# Design review: a minibinder against a Mycobacteriales ferredoxin

Target ferredoxin: MKVRVNPDRCVGNGICEAVAPELFIVEDDGQARLLVDDIPAAQHELATEAVQSCPAQALDILDTERRP

Starting 92-residue binder: SLSGAYAKLAKEVVDALKEAKTPKEAAEAIKSIAIRYIDMFPKKNVAKVLKTIGVAVMENAEDAGFSEKEINKELSKVMKKVARYIRRKFNQ

Predicted starting complex, target first:
């Protein structure tokens, strides 16, 4: 699982960081950043909650289309 | 009911926006509201508490006289403190 921030939608409110502080940080420029490249399986539900909690809908879950 | 509690939460946030004189004052009041509601709910409801706050701010800040950019900057600062509180309370 990967998560992307849409910079045009992100308002930097910090809700994603409050929900999942080990996965998201809001930087001084007012943009959310991922602290990890790939979301560990143990944190998939928490990451999903953070994405769904963004009031600006600035976070997208990226499923890989590469399957064996 | 839980839906009544979330509606009351949203109203408290809107009232805090209307009463605050600065974005910083609004954010500090919102932090206090967040902590009270986080204390009242199980861990599984915390994300919805935070979403409710974020939606209320996004929908009402301009009507309360705040620049979205300024209020979100101050909100982000207090959300870092809220995150620390959640981690301490639930050992995350």
């Amino acid at each position: 699982m990967k998560v992307r921030v849409n910079p045009d939608r992100c308002v930097g409110n910090g809700i994603c960081e409050a929900v999942a502080p080990e996965l998201f940080i809001v930087e001084d420029d007012g943009q959310a950043r991922l602290l990890v490249d790939d979301i560990p399986a143990a944190q998939h539900e928490l990451a999903t909650e953070a994405v769904q909690s963004c009031p600006a809908q600035a976070l997208d879950i990226l499923d890989t289309e590469r399957r064996p | 009911s839980l839906s009544g509690a979330y509606a009351k939460l949203a109203k408290e946030v809107v009232d805090a926006l209307k009463e605050a004189k600065t974005p910083k004052e609004a954010a500090e009041a919102i932090k206090s509201i967040a902590i009270r509601y986080i204390d009242m709910f199980p861990k599984k409801n915390v994300a919805k508490v935070l979403k409710t706050i974020g939606v209320a701010v996004m929908e009402n800040a301009e009507d309360a006289g705040f620049s979205e950019k300024e209020i979100n900057k101050e909100l982000s600062k207090v959300m870092k403190k809220v995150a620390r509180y959640i981690r301490r309370k639930f050992n995350q």

The site comprised the target's V11–G14 loop, the helix and following stretch from I15 to V26, and a second helix and loop from E49 to A56. Binder helix 3 lay mainly against E49–A56, while helix 4 covered V11–V26. All structures and outcomes here were computed, and none was measured in an assay.

Each trial was compared with the reference, meaning the best design up to that point. Mutations always name binder residues.

## 1. K44P+L50A+K51E

In the starting design, K44 grazed target E49, L50 rested on target A18 and V19, and K51 hydrogen-bonded to the backbone of target Q52 while touching S53. The variant was predicted to bind more weakly. P44 had no stable contact, A50 only brushed target I15 and V19, and E51 kept the S53 contact without the hydrogen bond. Binder A47 gained a backbone bond to target S53, but binder M58 left target A56. Reduced nonpolar packing and added negative charge against an acidic target may both have contributed.

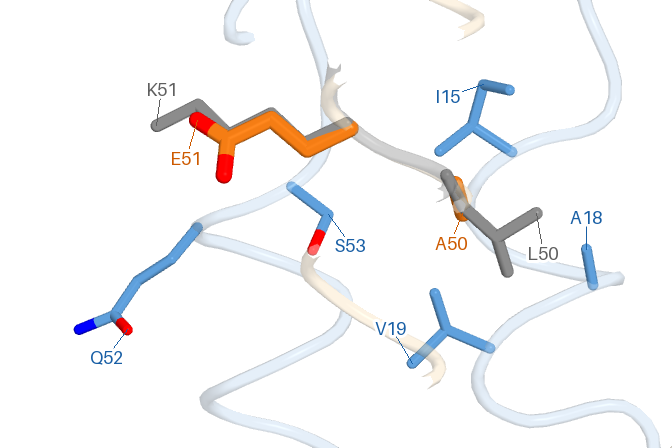
K51E and L50A, with old side chains gray, new ones orange, and target I15, A18, V19, Q52 and S53 blue. Only one of the repeated predictions is pictured each time, with dashes for its possible hydrogen bonds; some don't hold up in repeat predictions, and the text doesn't count them.

## 2. N72I+M79R

N72 lay against target V11 and N13, and M79 covered target G14, I15 and A18. The pair scored far below the reference, and the binder could not be placed reliably. Putting charged arginine on a largely nonpolar patch was a plausible cause, though neither mutation was tested alone.

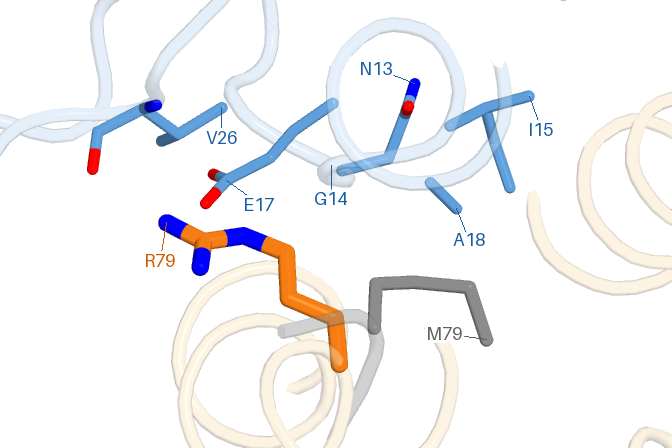
M79R overlaid on the earlier design's pose, near target G14, I15 and A18.

## 3. N72Q+K80R

Glutamine lengthened the amide side chain beside target V11 and N13. Arginine replaced K80, which formed a salt bridge with target E17 and a hydrogen bond to the backbone of target V26. Predicted binding was much weaker, with no dependable arrangement of the complex. Both swaps preserved chemical class, suggesting that length or shape mattered at one or both positions.

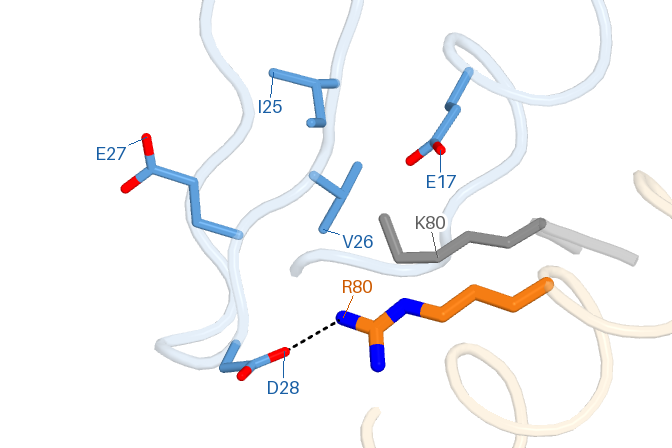
K80R beside target E17, I25 and V26.

## 4. A47G+K48M+E68A

A47 sat against target V19 and E49, whereas K48 and E68 had no consistent target partners. This variant scored above the starting design and became the reference. G47 made backbone hydrogen bonds to target E49 and S53, M48 lightly touched S53, and A68 stayed off the interface. Binder L50 lost its packing against target V19. Removing the methyl group at 47 may have let helix 3 approach more closely, although the gain belonged to the three mutations together.

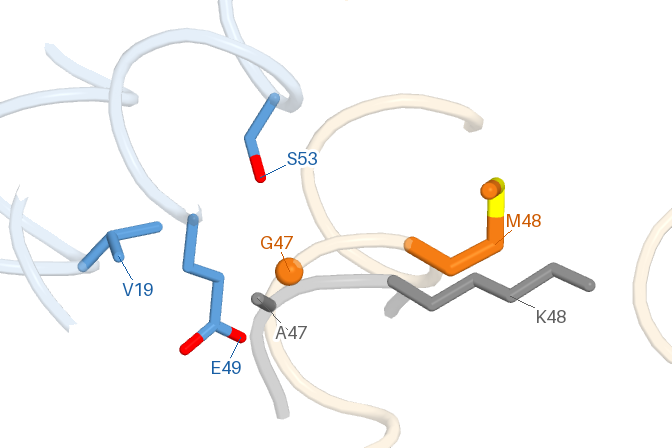
A47G and K48M with target V19, E49 and S53.

## 5. M58F+N72H

M58 contacted target P55 and A56, and N72 contacted target V11 and N13. With rings at both positions, the design was predicted to bind far more weakly. Both kept their partners, and F58 also reached V11. Binder L50 and S76 gained packing against target V19 and N13, respectively, but G47 lost its backbone bonds and binder V55 left target P55. The rings may have shifted the binder, trading a close fit along helix 3 for less useful contacts.

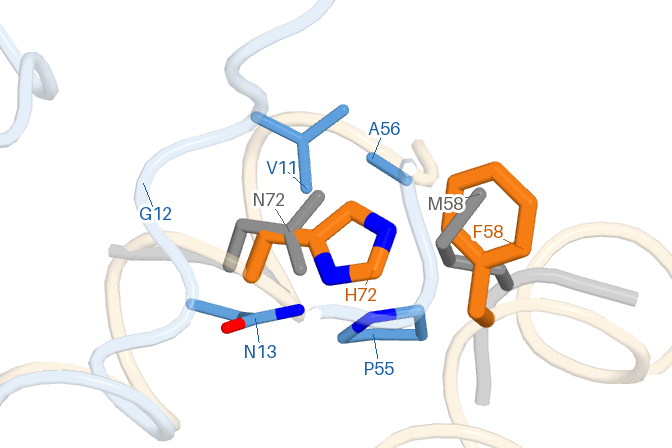
M58F and N72H among target V11, N13, P55 and A56.

## 6. K51H+V82I

K51 bonded to the backbone of target Q52 and leaned on S53, while V82 made no regular target contact. The variant was predicted to bind more tightly, and both mutations were carried forward. H51 still lay against S53 and now bonded to that residue's backbone. I82 just reached target A18, while binder L75 eased away from target N13. The relocated bond or the extra nonpolar bulk could have helped.

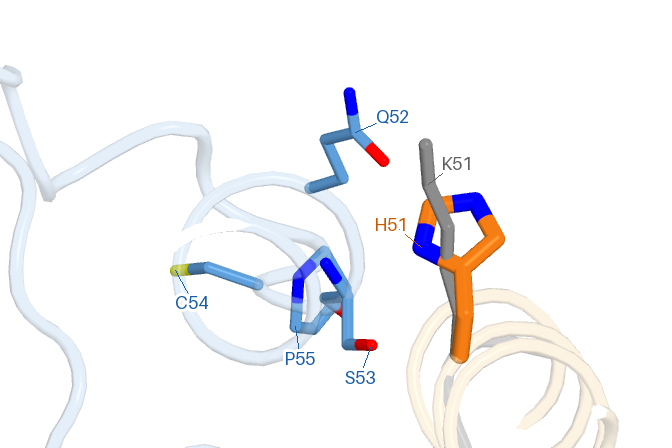
K51H alongside target Q52, S53, C54 and P55.

## 7. V55M+N72I

V55 rested on target P55, and N72 on target V11 and N13. The result scored below the reference. Both new side chains retained those partners, but the backbone-to-backbone hydrogen bond between binder S76 and target N13 disappeared, possibly explaining the decline. Because the complex kept a defined pose with I72, M79R became the stronger suspect in trial 2, albeit on a different background.

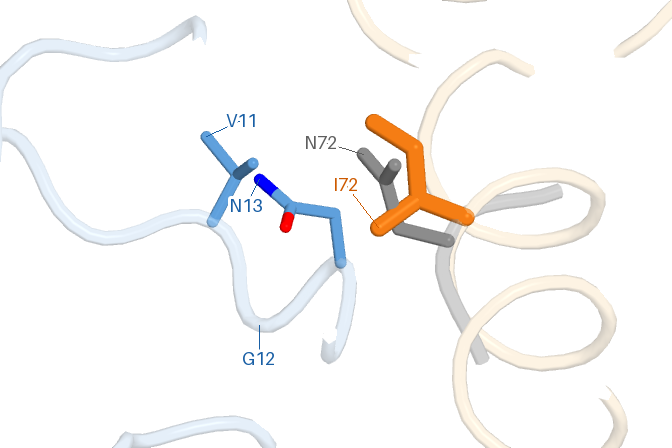
N72I next to target V11, G12 and N13.

## 8. L50V+S76L

In the reference, L50 nestled against target I15 and A18, and S76 shared a backbone hydrogen bond with target N13. The variant fell far below the reference and had no trustworthy pose. Leucine may have been too large where the backbones met, and the shorter, branched valine may have fitted the nonpolar patch poorly.

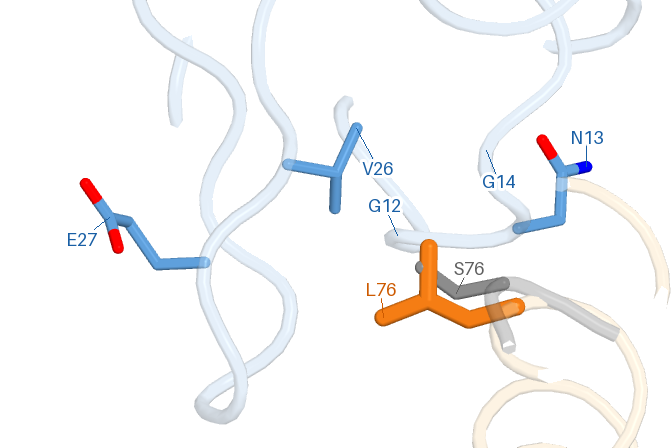
S76L with target G12, N13, G14 and V26.

## 9. G47Y+G54L+I86E

G47 bonded through its backbone to target E49 and S53. G54 skimmed target I15 and P55, and I86 skimmed target A18. Modelled binding weakened sharply, leaving the binder's placement uncertain. Large side chains replacing the glycines probably held helix 3 away from the target, and E86 added charge near a nonpolar residue.

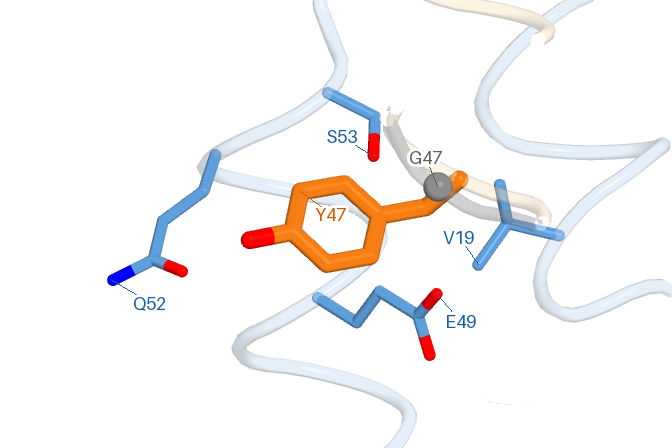
G47Y superimposed on the earlier design's pose, with target V19, E49, Q52 and S53.

## 10. F41L+H51K

F41, in a binder loop, had no lasting target contact, and H51 touched and hydrogen-bonded to target S53. The variant scored about level with the reference, which was retained. L41 stayed off the interface, and K51 recovered its bond to the backbone of target Q52 while touching S53. Either residue therefore seemed workable at 51, which cautioned against crediting histidine alone for trial 6.

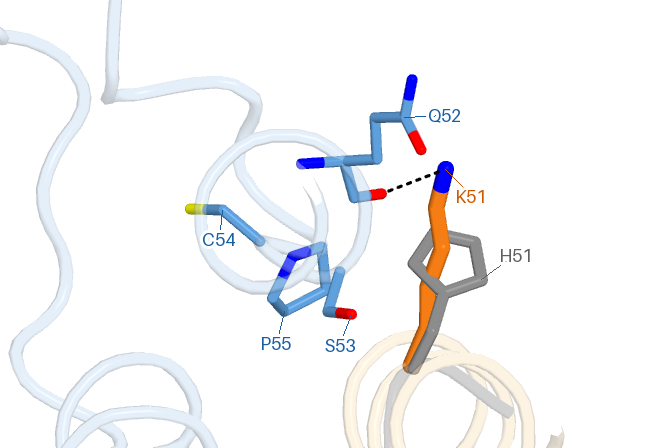
H51K near target Q52, S53, C54 and P55.

## 11. G47M+K80L+A83K

G47 bonded to target E49 and S53, K80 engaged target E17 and V26, and A83 fitted against target A18 and P21. The combination was predicted to bind much more weakly, and no convincing complex emerged. Leucine could supply neither the salt bridge nor the side-chain hydrogen bond of lysine, and the longer residues at 47 and 83 may have crowded the interface.

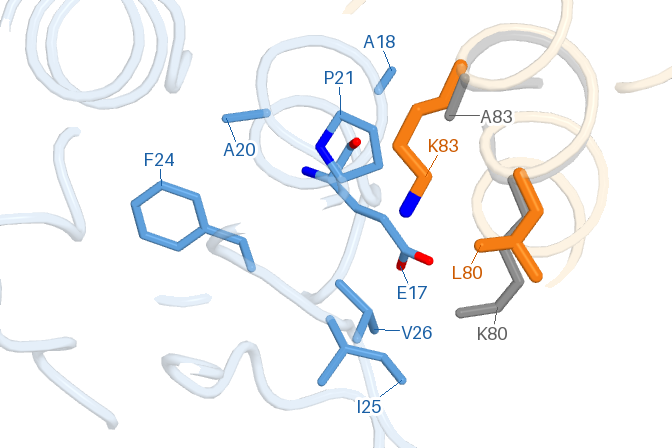
A83K and K80L laid onto the earlier design's pose, beside target E17, A18, P21 and V26.

## 12. G47F+N72G

Phenylalanine replaced the glycine next to target E49 and S53, and glycine replaced the asparagine on target V11 and N13. This design scored far below the reference, with a pose too uncertain for contacts to be read. F47 may have obstructed the close backbone approach, while G72 removed a packing side chain and could have destabilized helix 4.

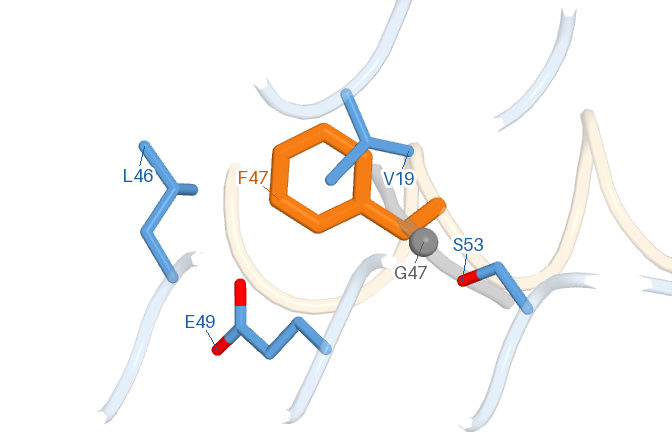
G47F with target V19, L46, E49 and S53.

## 13. L75E+A83M+R87E

L75 was in slight contact with target N13, A83 sat on target A18 and P21, and R87 brushed target P21 and E22. Predicted binding dropped steeply, and the binder found no reliable position. The new glutamates may have been repelled by the acidic target, particularly E87 near target E22. Methionine may also have overfilled the space at 83.

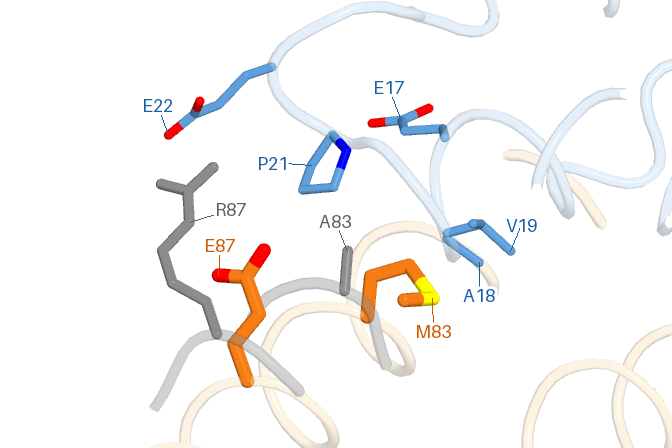
A83M and R87E near target E17, A18, P21 and E22.

## 14. G47K+N72S+M79S

The original target partners were E49 and S53 for G47, V11 and N13 for N72, and G14, I15 and A18 for M79. The variant scored far lower than the reference and gave no interpretable interface. Small, polar serine was probably a poor substitute for methionine's nonpolar surface. Lysine at 47 might have paired with target E49, but any such benefit failed to rescue this combination.

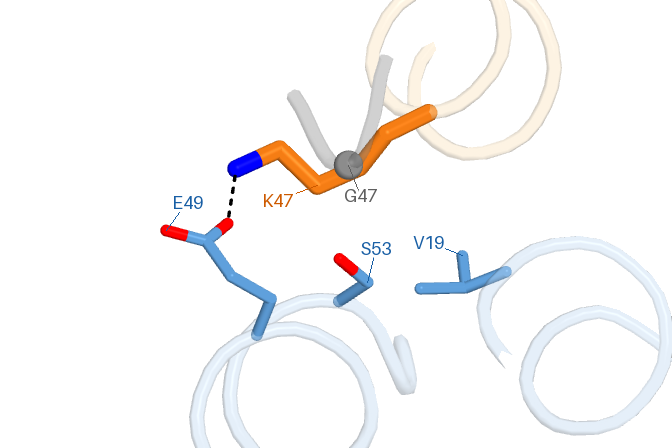
G47K beside target V19, E49 and S53.

## 15. L50F+G54V+K80L

L50 covered target I15 and A18, G54 lay just within reach of target I15 and P55, and K80 held target E17 and V26. Much weaker binding was predicted, without a well-defined pose. Added bulk around I15 and the loss of lysine's polar bonds were both plausible causes that this trial could not separate.

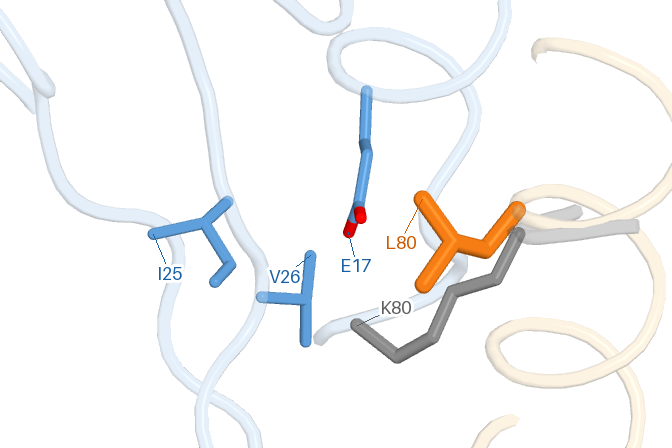
K80L placed on the earlier design's pose, with target E17, I25 and V26.

## 16. K44R+M58H+A83S

K44 grazed target E49, M58 spanned target P55 and A56, and A83 met target A18 and P21. The variant scored far below the reference. R44 had no persistent contact, H58 kept only A56, and S83 touched target E17, A18 and P21 only faintly. Binder L50 also lost target I15. The more polar residues at 58 and 83 appeared to loosen nonpolar packing on both helices.

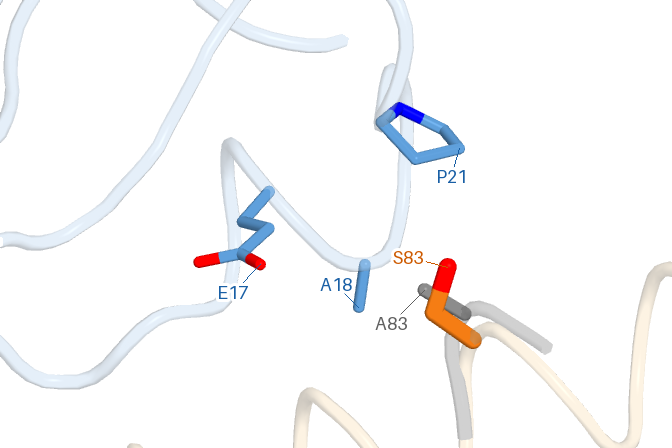
A83S next to target E17, A18 and P21.

## 17. L50I+M79E+K80L

L50 and M79 shared the patch around target I15 and A18, and K80 bonded to target E17 and V26. The design was predicted to bind far more weakly, and its placement was unresolved. A likely reason was that E79 put negative charge on a nonpolar surface near E17 just as K80L removed the neighboring positive charge. The effect of I50 could not be distinguished.

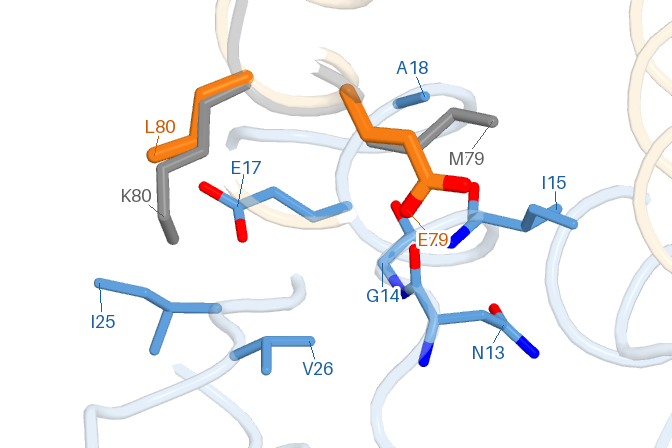
M79E and K80L overlaid on the earlier design's pose, among target G14, I15, E17, A18 and V26.

## The final design

The best design was the one from trial 6, carrying A47G+K48M+K51H+E68A+V82I. It scored far above the starting design, and its interface was predicted with confidence.

Final sequence: SLSGAYAKLAKEVVDALKEAKTPKEAAEAIKSIAIRYIDMFPKKNVGMVLHTIGVAVMENAEDAGFSAKEINKELSKVMKKIARYIRRKFNQ

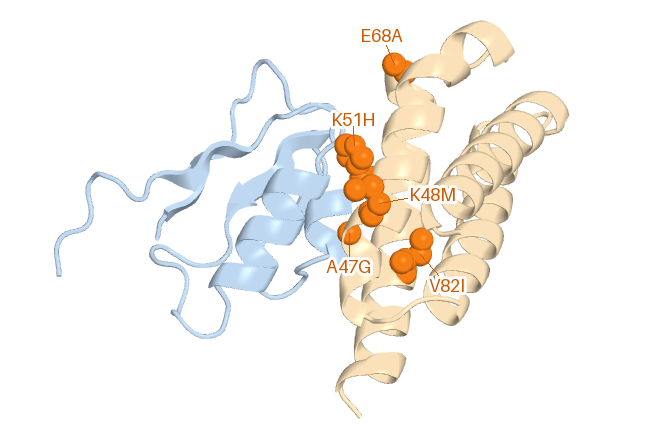
The whole final complex, with the target pale blue, the binder pale orange, and side chains that differ from the start as orange spheres.

## What the predictions favored

On binder helix 3, the predictions favored a close approach, with glycine at 47 making backbone bonds to target E49 and S53. Histidine or lysine at 51 supplied a hydrogen bond to the nearby target backbone. Nonpolar side chains did the packing: L50 on target I15 and A18, V55 on target P55, and M58 on target P55 and A56.

On helix 4, the favored arrangement placed N72 against target V11 and N13, with a small serine at 76 where the backbone bonded to N13. Nonpolar M79 covered target G14, I15 and A18, positively charged K80 reached target E17 and the V26 backbone, and compact A83 fitted target A18 and P21.

The predictions disfavored designs with added bulk at 47, 54, 76 or 83, polar or charged residues at 79, rings at 58, or new glutamates facing the target. Every variant that replaced L50, N72 or K80 also scored lower, even with conservative substitutions. Because all mutations came in groups, these preferences were inferences from combinations, best supported at the repeatedly varied positions 47, 50, 72, 79, 80 and 83.